# Shaping a minibinder to an SRPBCC family protein

A tryptophan close to the target's N-terminus marked this site, amid strands and helices rich in leucine, valine and methionine. The target was an SRPBCC family protein from Planococcaceae, possibly a single domain of it, and the binder had 75 residues, with three helices and an acidic tail.

Target: MKWEKEIEIDAPIETVWGLFDEAHPQRIMPKVESNEWIVQNEPLTGSSYKQTYREGTRTESYLVTITEFKDEPDEKVKAIQFVLANLFETTLTFDLQKLSENTTRFRYLGSNVGINLVGKTMLKLGKKQENGGPVVEEFIQRVKREAEKDAREERE

Starting binder: KKKKKKKMLKKFNLNKVKRVIKMFLDFAEKLKKSGLSEDEAIKALEKEAKKHEDVVDKVFYMMFGSGDDDDDDFQ

Folding the sequences together gives this model.
């Protein structure tokens, strides 16, 4: 299962990139309670952290690995990989390109691969996951809103 | 803890999801030991998973990370 979405954001690339800070994930991933470094490299490629997700009164934790990291003035990339519910290996890629001093192109790529018979079966049965659907759209719009909010505050 | 009253009554139980996932994992392990091919095992799992479509739907909901559906209700 795969998706790819892109939008233009009326914010500088550094402003958008600031939202992808592992220490403060909640603005773009509001259900994430915390990220705790296990291995932190410089540059970040190969780094890993324990991500804790909250739903109601319950939490789940899983290992996240940064598989690709690029932080250049005109292009930034962060790719992460994790195992969800012991069923899927999920890869997410956040790709930012500078369009101008105040405009950024954000590309959001993802894939899910079943890691066992149950995960493969559930992917086969899932009919609403074409190009990620509304959930992927909600994420990219949240990134846009938060980045444009910060860009407005920076102009004050 | 202050909670949205109406959503608490409708909230899907994460513990049920975990138990049903474990049941499927245990069943899949039995199918592997029985000598079925991967495709044959997947077909057997599909048949069992149709009995628990609510759990299958919830797993896909968790995969995409949308958490705002329950928080948008006015109460």
């Amino acid at each position: 299962m795969k998706w790819e979405k892109e939008i233009e954001i009326d914010a500088p690339i550094e402003t958008v990139w600031g939202l992808f800070d592992e220490a403060h994930p909640q603005r773009i991933m509001p259900k994430v309670e915390s990220n705790e470094w296990i291995v932190q490299n410089e540059p970040l490629t190969g780094s890993s952290y324990k991500q804790t997700y909250r739903e109601g009164t319950r939490t789940e934790s899983y290992l996240v690995t940064i598989t690709e990291f690029k932080d250049e003035p005109d292009e930034k990339v962060k790719a992460i990989q994790f195992v969800l519910a012991n069923l899927f290996e999920t890869t997410l890629t956040f790709d930012l390109q500078k369009l101008s001093e105040n405009t950024t192109r954000f590309r959001y790529l993802g894939s899910n691969v079943g890691i066992n018979l149950v995960g493969k079966t559930m992917l086969k049965l899932g009919k609403k996951q074409e190009n990620g659907g509304p959930v992927v759209e909600e994420f990219i719009q949240r990134v846009k809103r938060e980045a444009e909010k910060d860009a407005r505050e920076e102009r004050e | 803890k202050k909670k949205k009253k109406k959503k608490m009554l409708k909230k899907f139980n994460l513990n049920k999801v975990k138990r049903v996932i474990k049941m499927f994992l245990d069943f899949a392990e039995k199918l592997k030991k029985s000598g079925l091919s991967e495709d044959e095992a997947i077909k057997a799992l599909e048949k069992e998973a149709k009995k628990h479509e609510d759990v299958v739907d919830k797993v896909f909901y968790m995969m995409f990370g949308s958490g705002d559906d329950d928080d948008d209700d006015f109460q």

All structures and binding effects here are model predictions, and none should be taken as a laboratory result. Substitutions are always in the binder. Each mutant was built on and compared with the reference, meaning the best design up to that point.

## Helix 3 and its hydrophobic surroundings

Val59Ile lengthened a side chain that rested against the target's Phe88 and Met122. Predicted binding was about the same, so the reference stayed. Isoleucine met the same partners, and its extra carbon apparently added little.

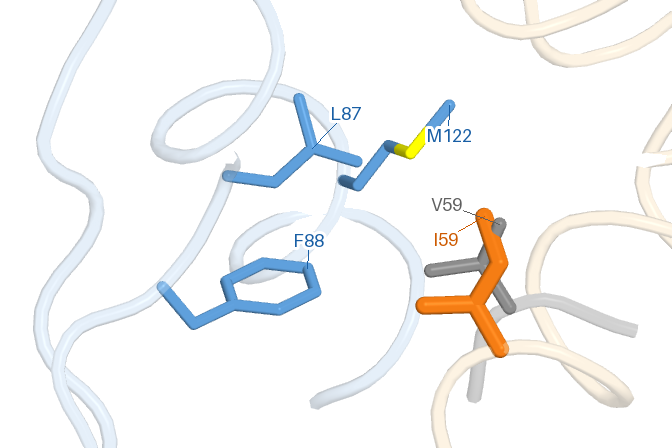
Val59Ile beside target Leu87, Phe88 and Met122, with the old side chain in gray, the new one in orange and target residues in blue. In every panel, a dashed line is a polar contact in that particular model; the text goes by what most predictions agree on, which may be fewer bonds.

Phe64Gln replaced a ring lying against the target's Trp3 and Val135. This mutant was predicted to bind better and became the reference. Glutamine only brushed its surroundings, including the target's Gly133 to Val136, though later models showed it hydrogen-bonding to the backbone of Val135 and Val136. These begin a helix, where exposed backbone groups plausibly suit an amide better than a ring.

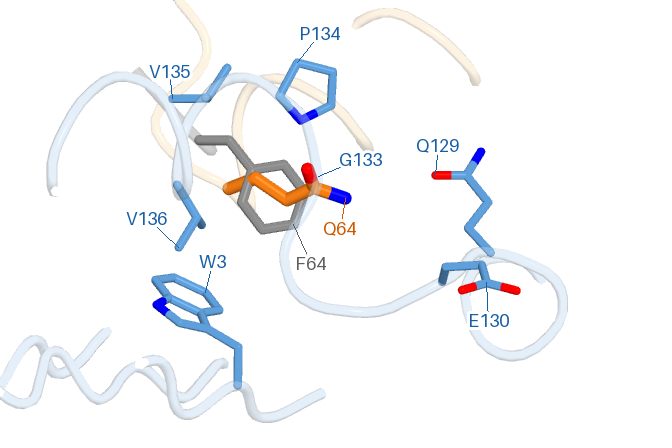
Phe64Gln with target Trp3, Gln129 and Gly133 to Val136.

## Helices 1 and 2

Asn15Asp + Leu45Ile changed an asparagine with no lasting target partner and a leucine touching the target's Leu117, Val118 and Thr121. The pair was predicted to bind better, and both were kept. Asp15 formed a salt bridge with target Arg58, while Ile45 held Leu117 and Thr121 but let go of Val118. The new charge pair is an attractive explanation, but neither substitution was tested alone.

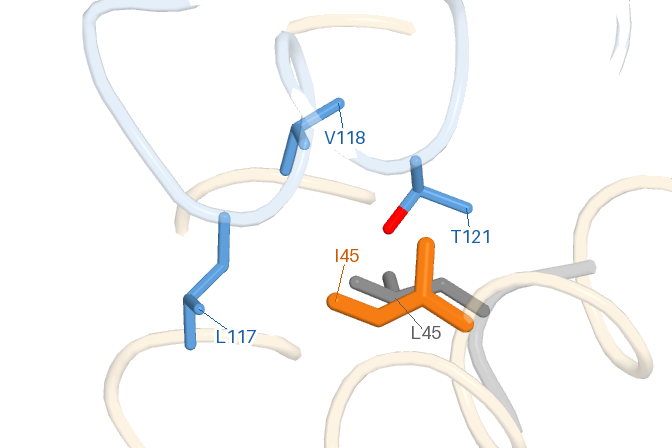
Leu45Ile with target Leu117, Val118 and Thr121.

In Lys18Glu + Ile21Ser, the original lysine formed a salt bridge with target Glu60 while lying near Arg58, and the isoleucine leaned on target Leu87. The mutant was predicted to bind far worse, and the model could not place it reliably. Putting an acid opposite Glu60 and removing a hydrophobic contact could each have contributed.

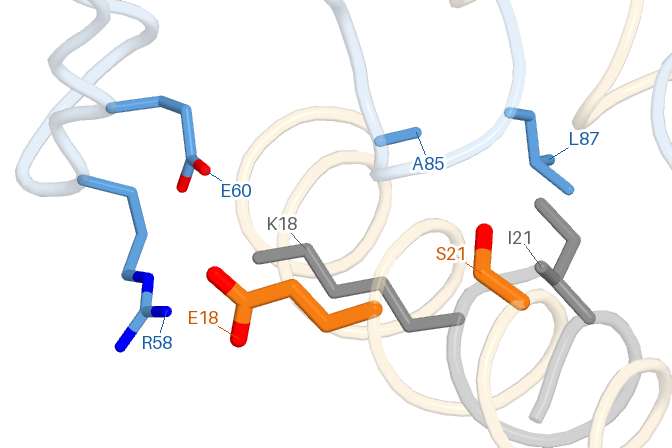
Lys18Glu + Ile21Ser with target Arg58, Glu60, Ala85 and Leu87.

## Helix 3, the tail and their neighbours

Val59Ile + Gln75Asn combined the valine next to the target's Phe88 and Met122 with a terminal glutamine that had no regular partner. Better binding was predicted, making this the reference. Ile59 now also reached target Leu87, while Asn75 remained free. Since Val59Ile alone had made no difference in an earlier background, the credit could not be assigned.

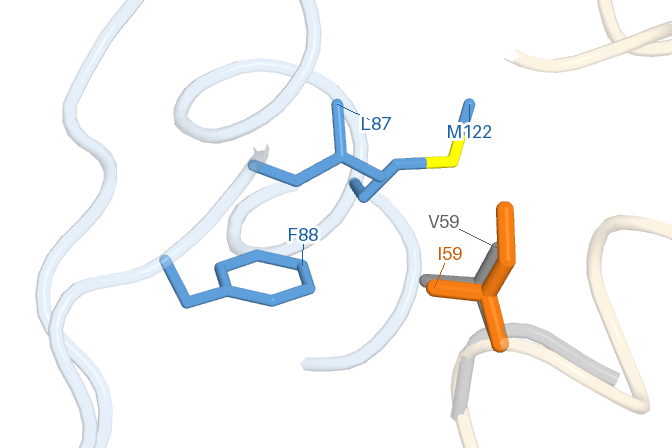
Val59Ile with target Leu87, Phe88 and Met122.

Tyr61Trp + Asp71Phe altered a tyrosine resting on target Val135 and a tail aspartate that held nothing consistently. This mutant was predicted to bind better, and both substitutions went forward. Trp61 covered the target's Pro134 and Val135, and Phe71 met those residues along with Glu138. Together the rings probably buried more of this nonpolar patch.

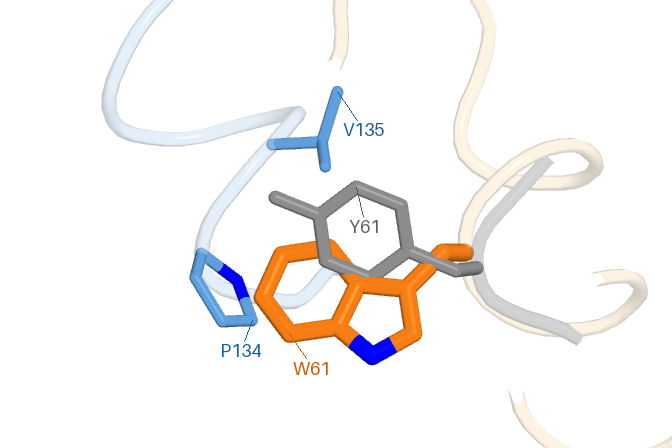
Tyr61Trp with target Pro134 and Val135.

Leu25Asn + Asp69Glu involved a leucine against target Val118 and an aspartate that grazed target Lys31. The prediction was for worse binding, and the pair was dropped. Asn25 only skimmed the target's Leu87, Asn116 and Val118, and Glu69 brushed its Glu138. A polar amide facing hydrophobic side chains seems the likelier problem, although the effects were not separated.

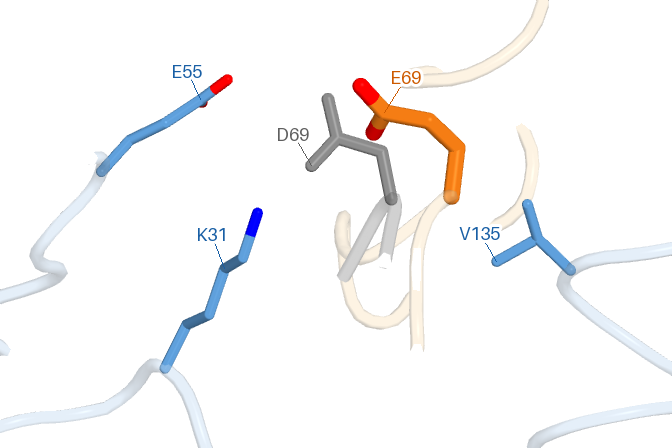
Asp69Glu with target Lys31, Glu55 and Val135.

Met62Ser + Gln64His replaced a methionine touching target Leu84 and the glutamine that contacted target Gly133 and bonded to the backbone of Val135 and Val136. The mutant was predicted to bind far worse. The binder settled differently, with Ser62 hardly reaching Leu84 and His64 turning to the target's Trp3 and Tyr108, hydrogen-bonding to the latter. That bond apparently could not make up for the lost backbone bonds and hydrophobic bulk.

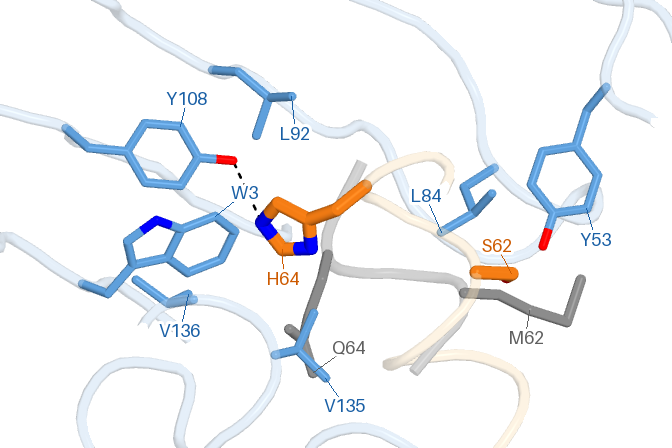
Met62Ser + Gln64His with target Trp3, Leu84, Tyr108, Val135 and Val136, the old binder overlaid on the new pose.

Gly65Tyr added a ring just after helix 3, where glycine had lightly touched the target's Trp3, Leu92 and Tyr108. It was predicted to bind worse. Tyrosine found the target's Met29, Phe82 and Leu92 and hydrogen-bonded to its Gln51, but the binder's Gln64 lost Gly133 and the bond to Val135. Making room for the ring probably displaced its neighbour.

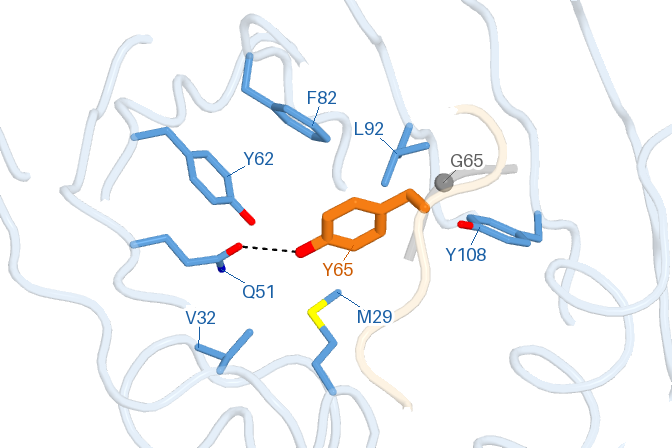
Gly65Tyr with target Met29, Gln51, Phe82, Leu92 and Tyr108.

## The helical face

Ile21Trp enlarged the helix 1 residue that sat against target Leu87. Far worse binding was predicted, with no trustworthy placement of the binder. Contacts therefore offered no explanation, though an indole may simply be too large for a space that accommodated isoleucine.

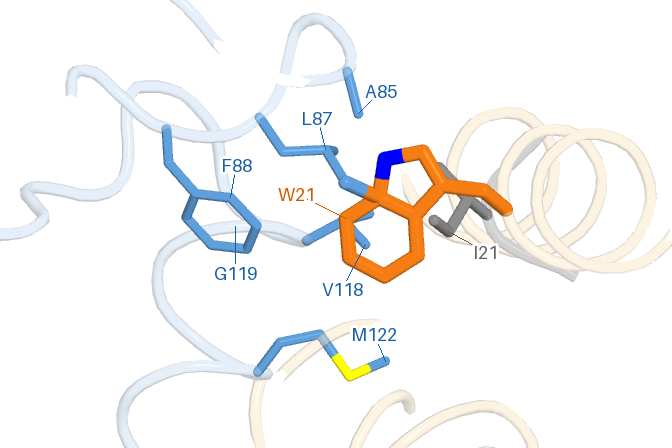
Ile21Trp with target Ala85, Leu87, Phe88, Val118 and Met122.

Phe24Leu + Gln64His changed a ring spanning the target's Val118 and Met122, together with the glutamine bonded to the Val135 and Val136 backbone. This combination was predicted to bind worse. Leu24 kept only Val118, while His64 again bonded to target Tyr108 and the binder moved. Both histidine mutants thus gave up the backbone bonds, which suggests a preference for glutamine, though each carried another substitution.

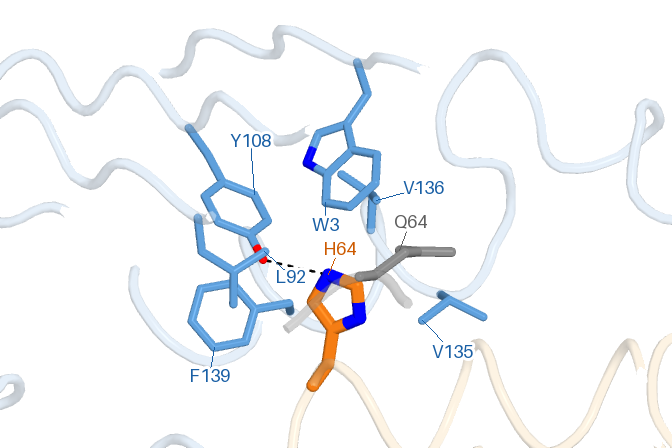
Gln64His with target Trp3, Tyr108, Val135, Val136 and Phe139, the old binder overlaid on the new pose.

## Polar positions in the helices and tail

Glu46Asp + Phe71Lys shortened a glutamate that lay along the target's Thr121, Lys124 and Leu125, forming a salt bridge with the lysine, and replaced the ring on its Pro134, Val135 and Glu138. The mutant was predicted to bind far worse. Asp46 lost the salt bridge, and Lys71 found no stable partner. Aspartate probably lacked the reach, and lysine was a poor match for a largely nonpolar patch.

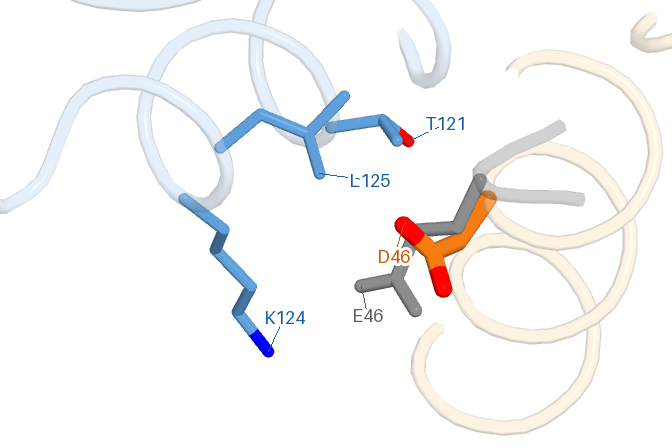
Glu46Asp with target Thr121, Lys124 and Leu125.

Lys2Tyr + Asp57Gln changed two residues, near the N-terminus and in helix 3, that had no persistent target contacts. Binding was predicted to be better, so this became the reference. Tyr2 stayed free and Gln57 just grazed target Gln129. In the tail, Ser66 and Asp68 gained backbone hydrogen bonds with the target's Tyr108 and Glu138, respectively. Any benefit may have been indirect, since the substituted residues' own contacts explained little.

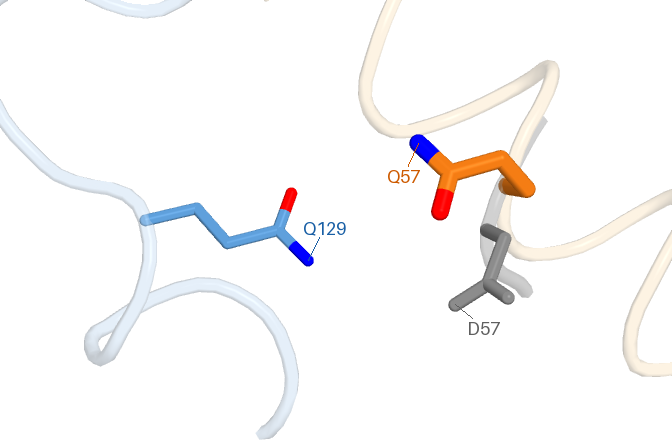
Asp57Gln with target Gln129.

## The end of helix 3 and other interface positions

Met63Ala trimmed a side chain nestled among the target's Met1, Phe88, Asn112 and Leu123, at a position with a backbone hydrogen bond to Asn112. It was predicted to bind far worse. Alanine retained that bond and the Phe88 contact but lost the rest. Because this was a lone substitution, it strongly suggested that methionine's length was needed to fill the pocket.

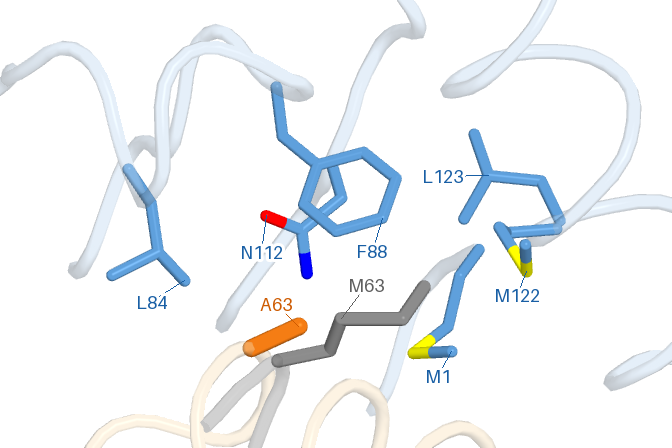
Met63Ala with target Met1, Phe88, Asn112 and Leu123.

Ala28Ser + Gly65Tyr altered an alanine against target Leu117 and the glycine loosely bordered by the target's Trp3, Leu92, Tyr108 and Val135. Worse binding was predicted for the pair. Both new side chains made only glancing contacts, and the binder's Gln64 lost its bonds to the target backbone. That echoed the earlier tyrosine mutant and left serine's role uncertain.

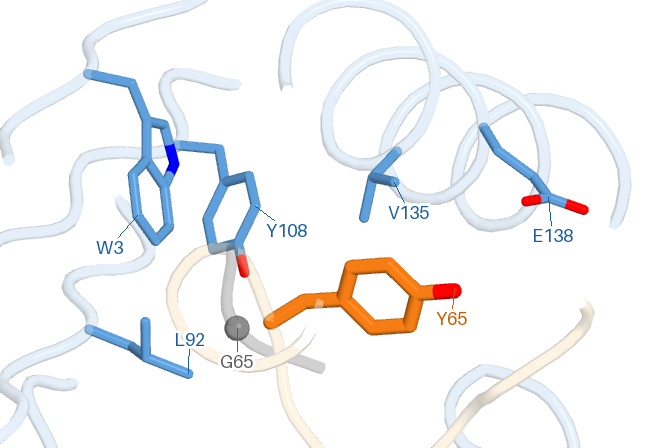
Gly65Tyr with target Trp3, Leu92, Tyr108 and Val135.

In Met23Glu + Ala49Leu, the methionine had no regular target partner, and the helix 2 alanine was just within reach of the target's Met122 and Leu125. The mutant was predicted to bind far worse. Glu23 stayed free, while Leu49 pressed against the target's Thr121, Met122 and Leu125. Meanwhile, the binder's Phe24 lost Met122, and its Ala28 and Lys32 lost Leu117. Leucine may have wedged helix 1 away, or glutamate may have unsettled the binder's fold.

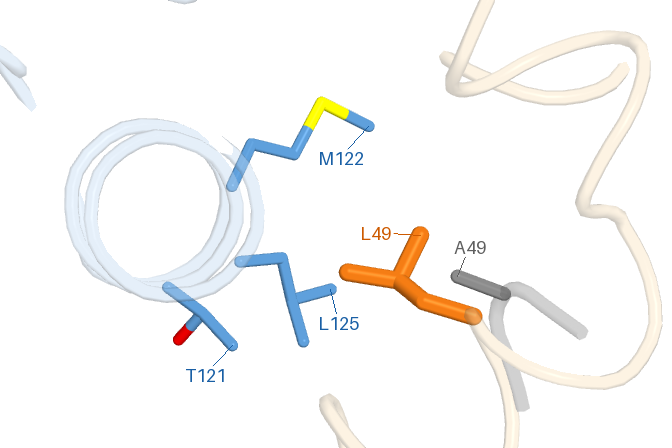
Ala49Leu with target Thr121, Met122 and Leu125.

## The loop and tail beyond helix 3

Gly65Tyr + Phe74Asp paired the glycine near the target's Trp3 and Tyr108 with a phenylalanine that brushed target Pro134. Here the prediction was far worse binding. Tyr65 reached the target's Met29, Phe82 and Leu92 and hydrogen-bonded to Gln51, Tyr62 and Tyr108, while Asp74 had no lasting contact. Despite the tyrosine's new partners, the binder's Gln64 again lost its backbone bonds, a likely part of the cost.

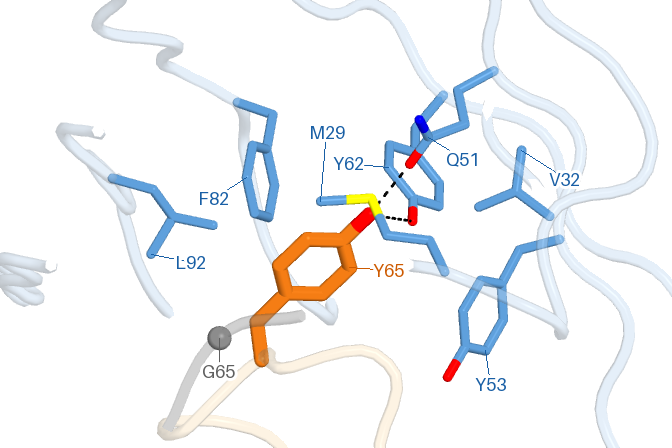
Gly65Tyr with target Met29, Gln51, Tyr62, Phe82 and Leu92.

Gly65Tyr was also made alone on this reference, where the glycine had the same light contacts. It was predicted to bind worse. The ring rested on target Met29, and the binder's Gln64 lost its hold on Gly133, Val135 and Val136. Wherever the tyrosine settled, its neighbour suffered, suggesting that this turn needs glycine's small size or flexibility.

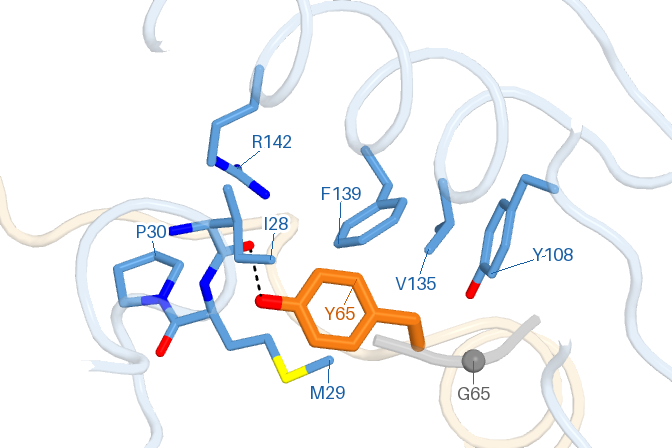
Gly65Tyr with target Met29, Tyr108, Val135 and Phe139.

Lys16Glu + Asp72Lys reversed charges in helix 1 and the tail, at positions with no consistent target partners. The mutant was predicted to bind worse and was not kept. Neither new residue engaged the target, yet the binder's Lys58 lost its salt bridge to Glu55, and its Ser66 lost Met29 and Tyr108. The contacts did not reveal how these changes spread.

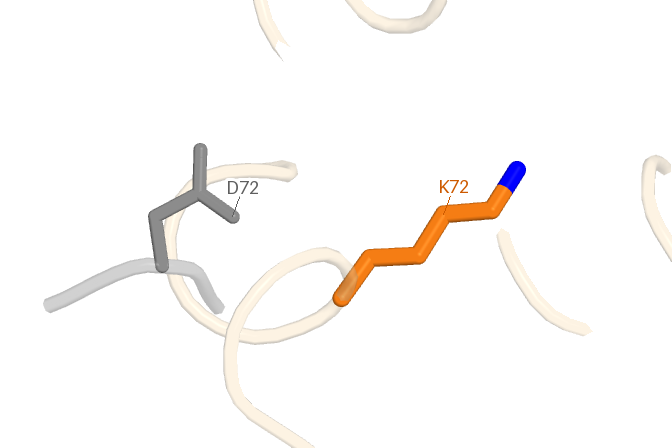
Asp72Lys, with the old binder overlaid on the new pose and no target residue near enough to draw.

## The whole interface

The best design was the reference established by Lys2Tyr + Asp57Gln, which also carried Asn15Asp, Leu45Ile, Val59Ile, Tyr61Trp, Phe64Gln, Asp71Phe and Gln75Asn. It was predicted to bind far better than the start, with a confidently modelled interface.

Final binder: KYKKKKKMLKKFNLDKVKRVIKMFLDFAEKLKKSGLSEDEAIKAIEKEAKKHEDVVQKIFWMMQGSGDDDFDDFN

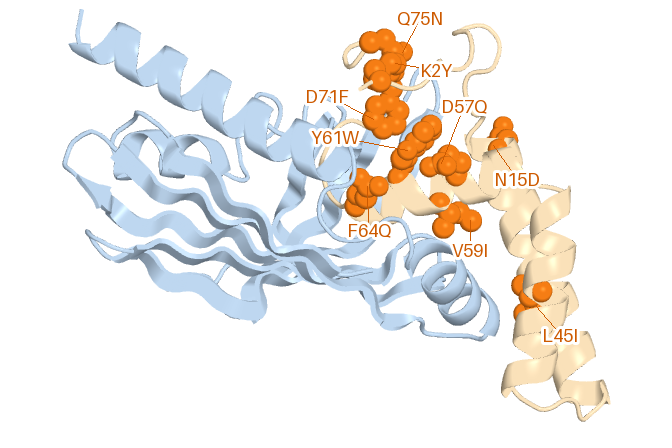
The final complex, with the target in pale blue, the binder in pale orange and side chains that differ from the start as orange spheres.

The clearest preferences came from single substitutions. The predictions favored a long hydrophobic side chain at binder position 63 for the pocket by target Phe88 and Leu123, glutamine at 64 for the backbone of Val135 and Val136, and glycine at 65. At position 21, beside target Leu87, they favored isoleucine over a bulky ring.

Paired substitutions gave less certain guidance. The favored designs had aromatics at binder positions 61 and 71 over the target's Pro134 and Val135, and hydrophobic residues at 24, 25, 45, 59 and 62 facing its Leu84, Leu87, Phe88, Leu117, Val118 and Met122. Around these, the binder's Asp15, Lys18 and Glu46 paired with the target's Arg58, Glu60 and Lys124, respectively.

The predictions argued against shortening or reversing those charge pairs, making the hydrophobic face polar, and adding bulk at 21, 65 or possibly 49. New contacts did not pay off when they came at the expense of Gln64's bonds to the target backbone.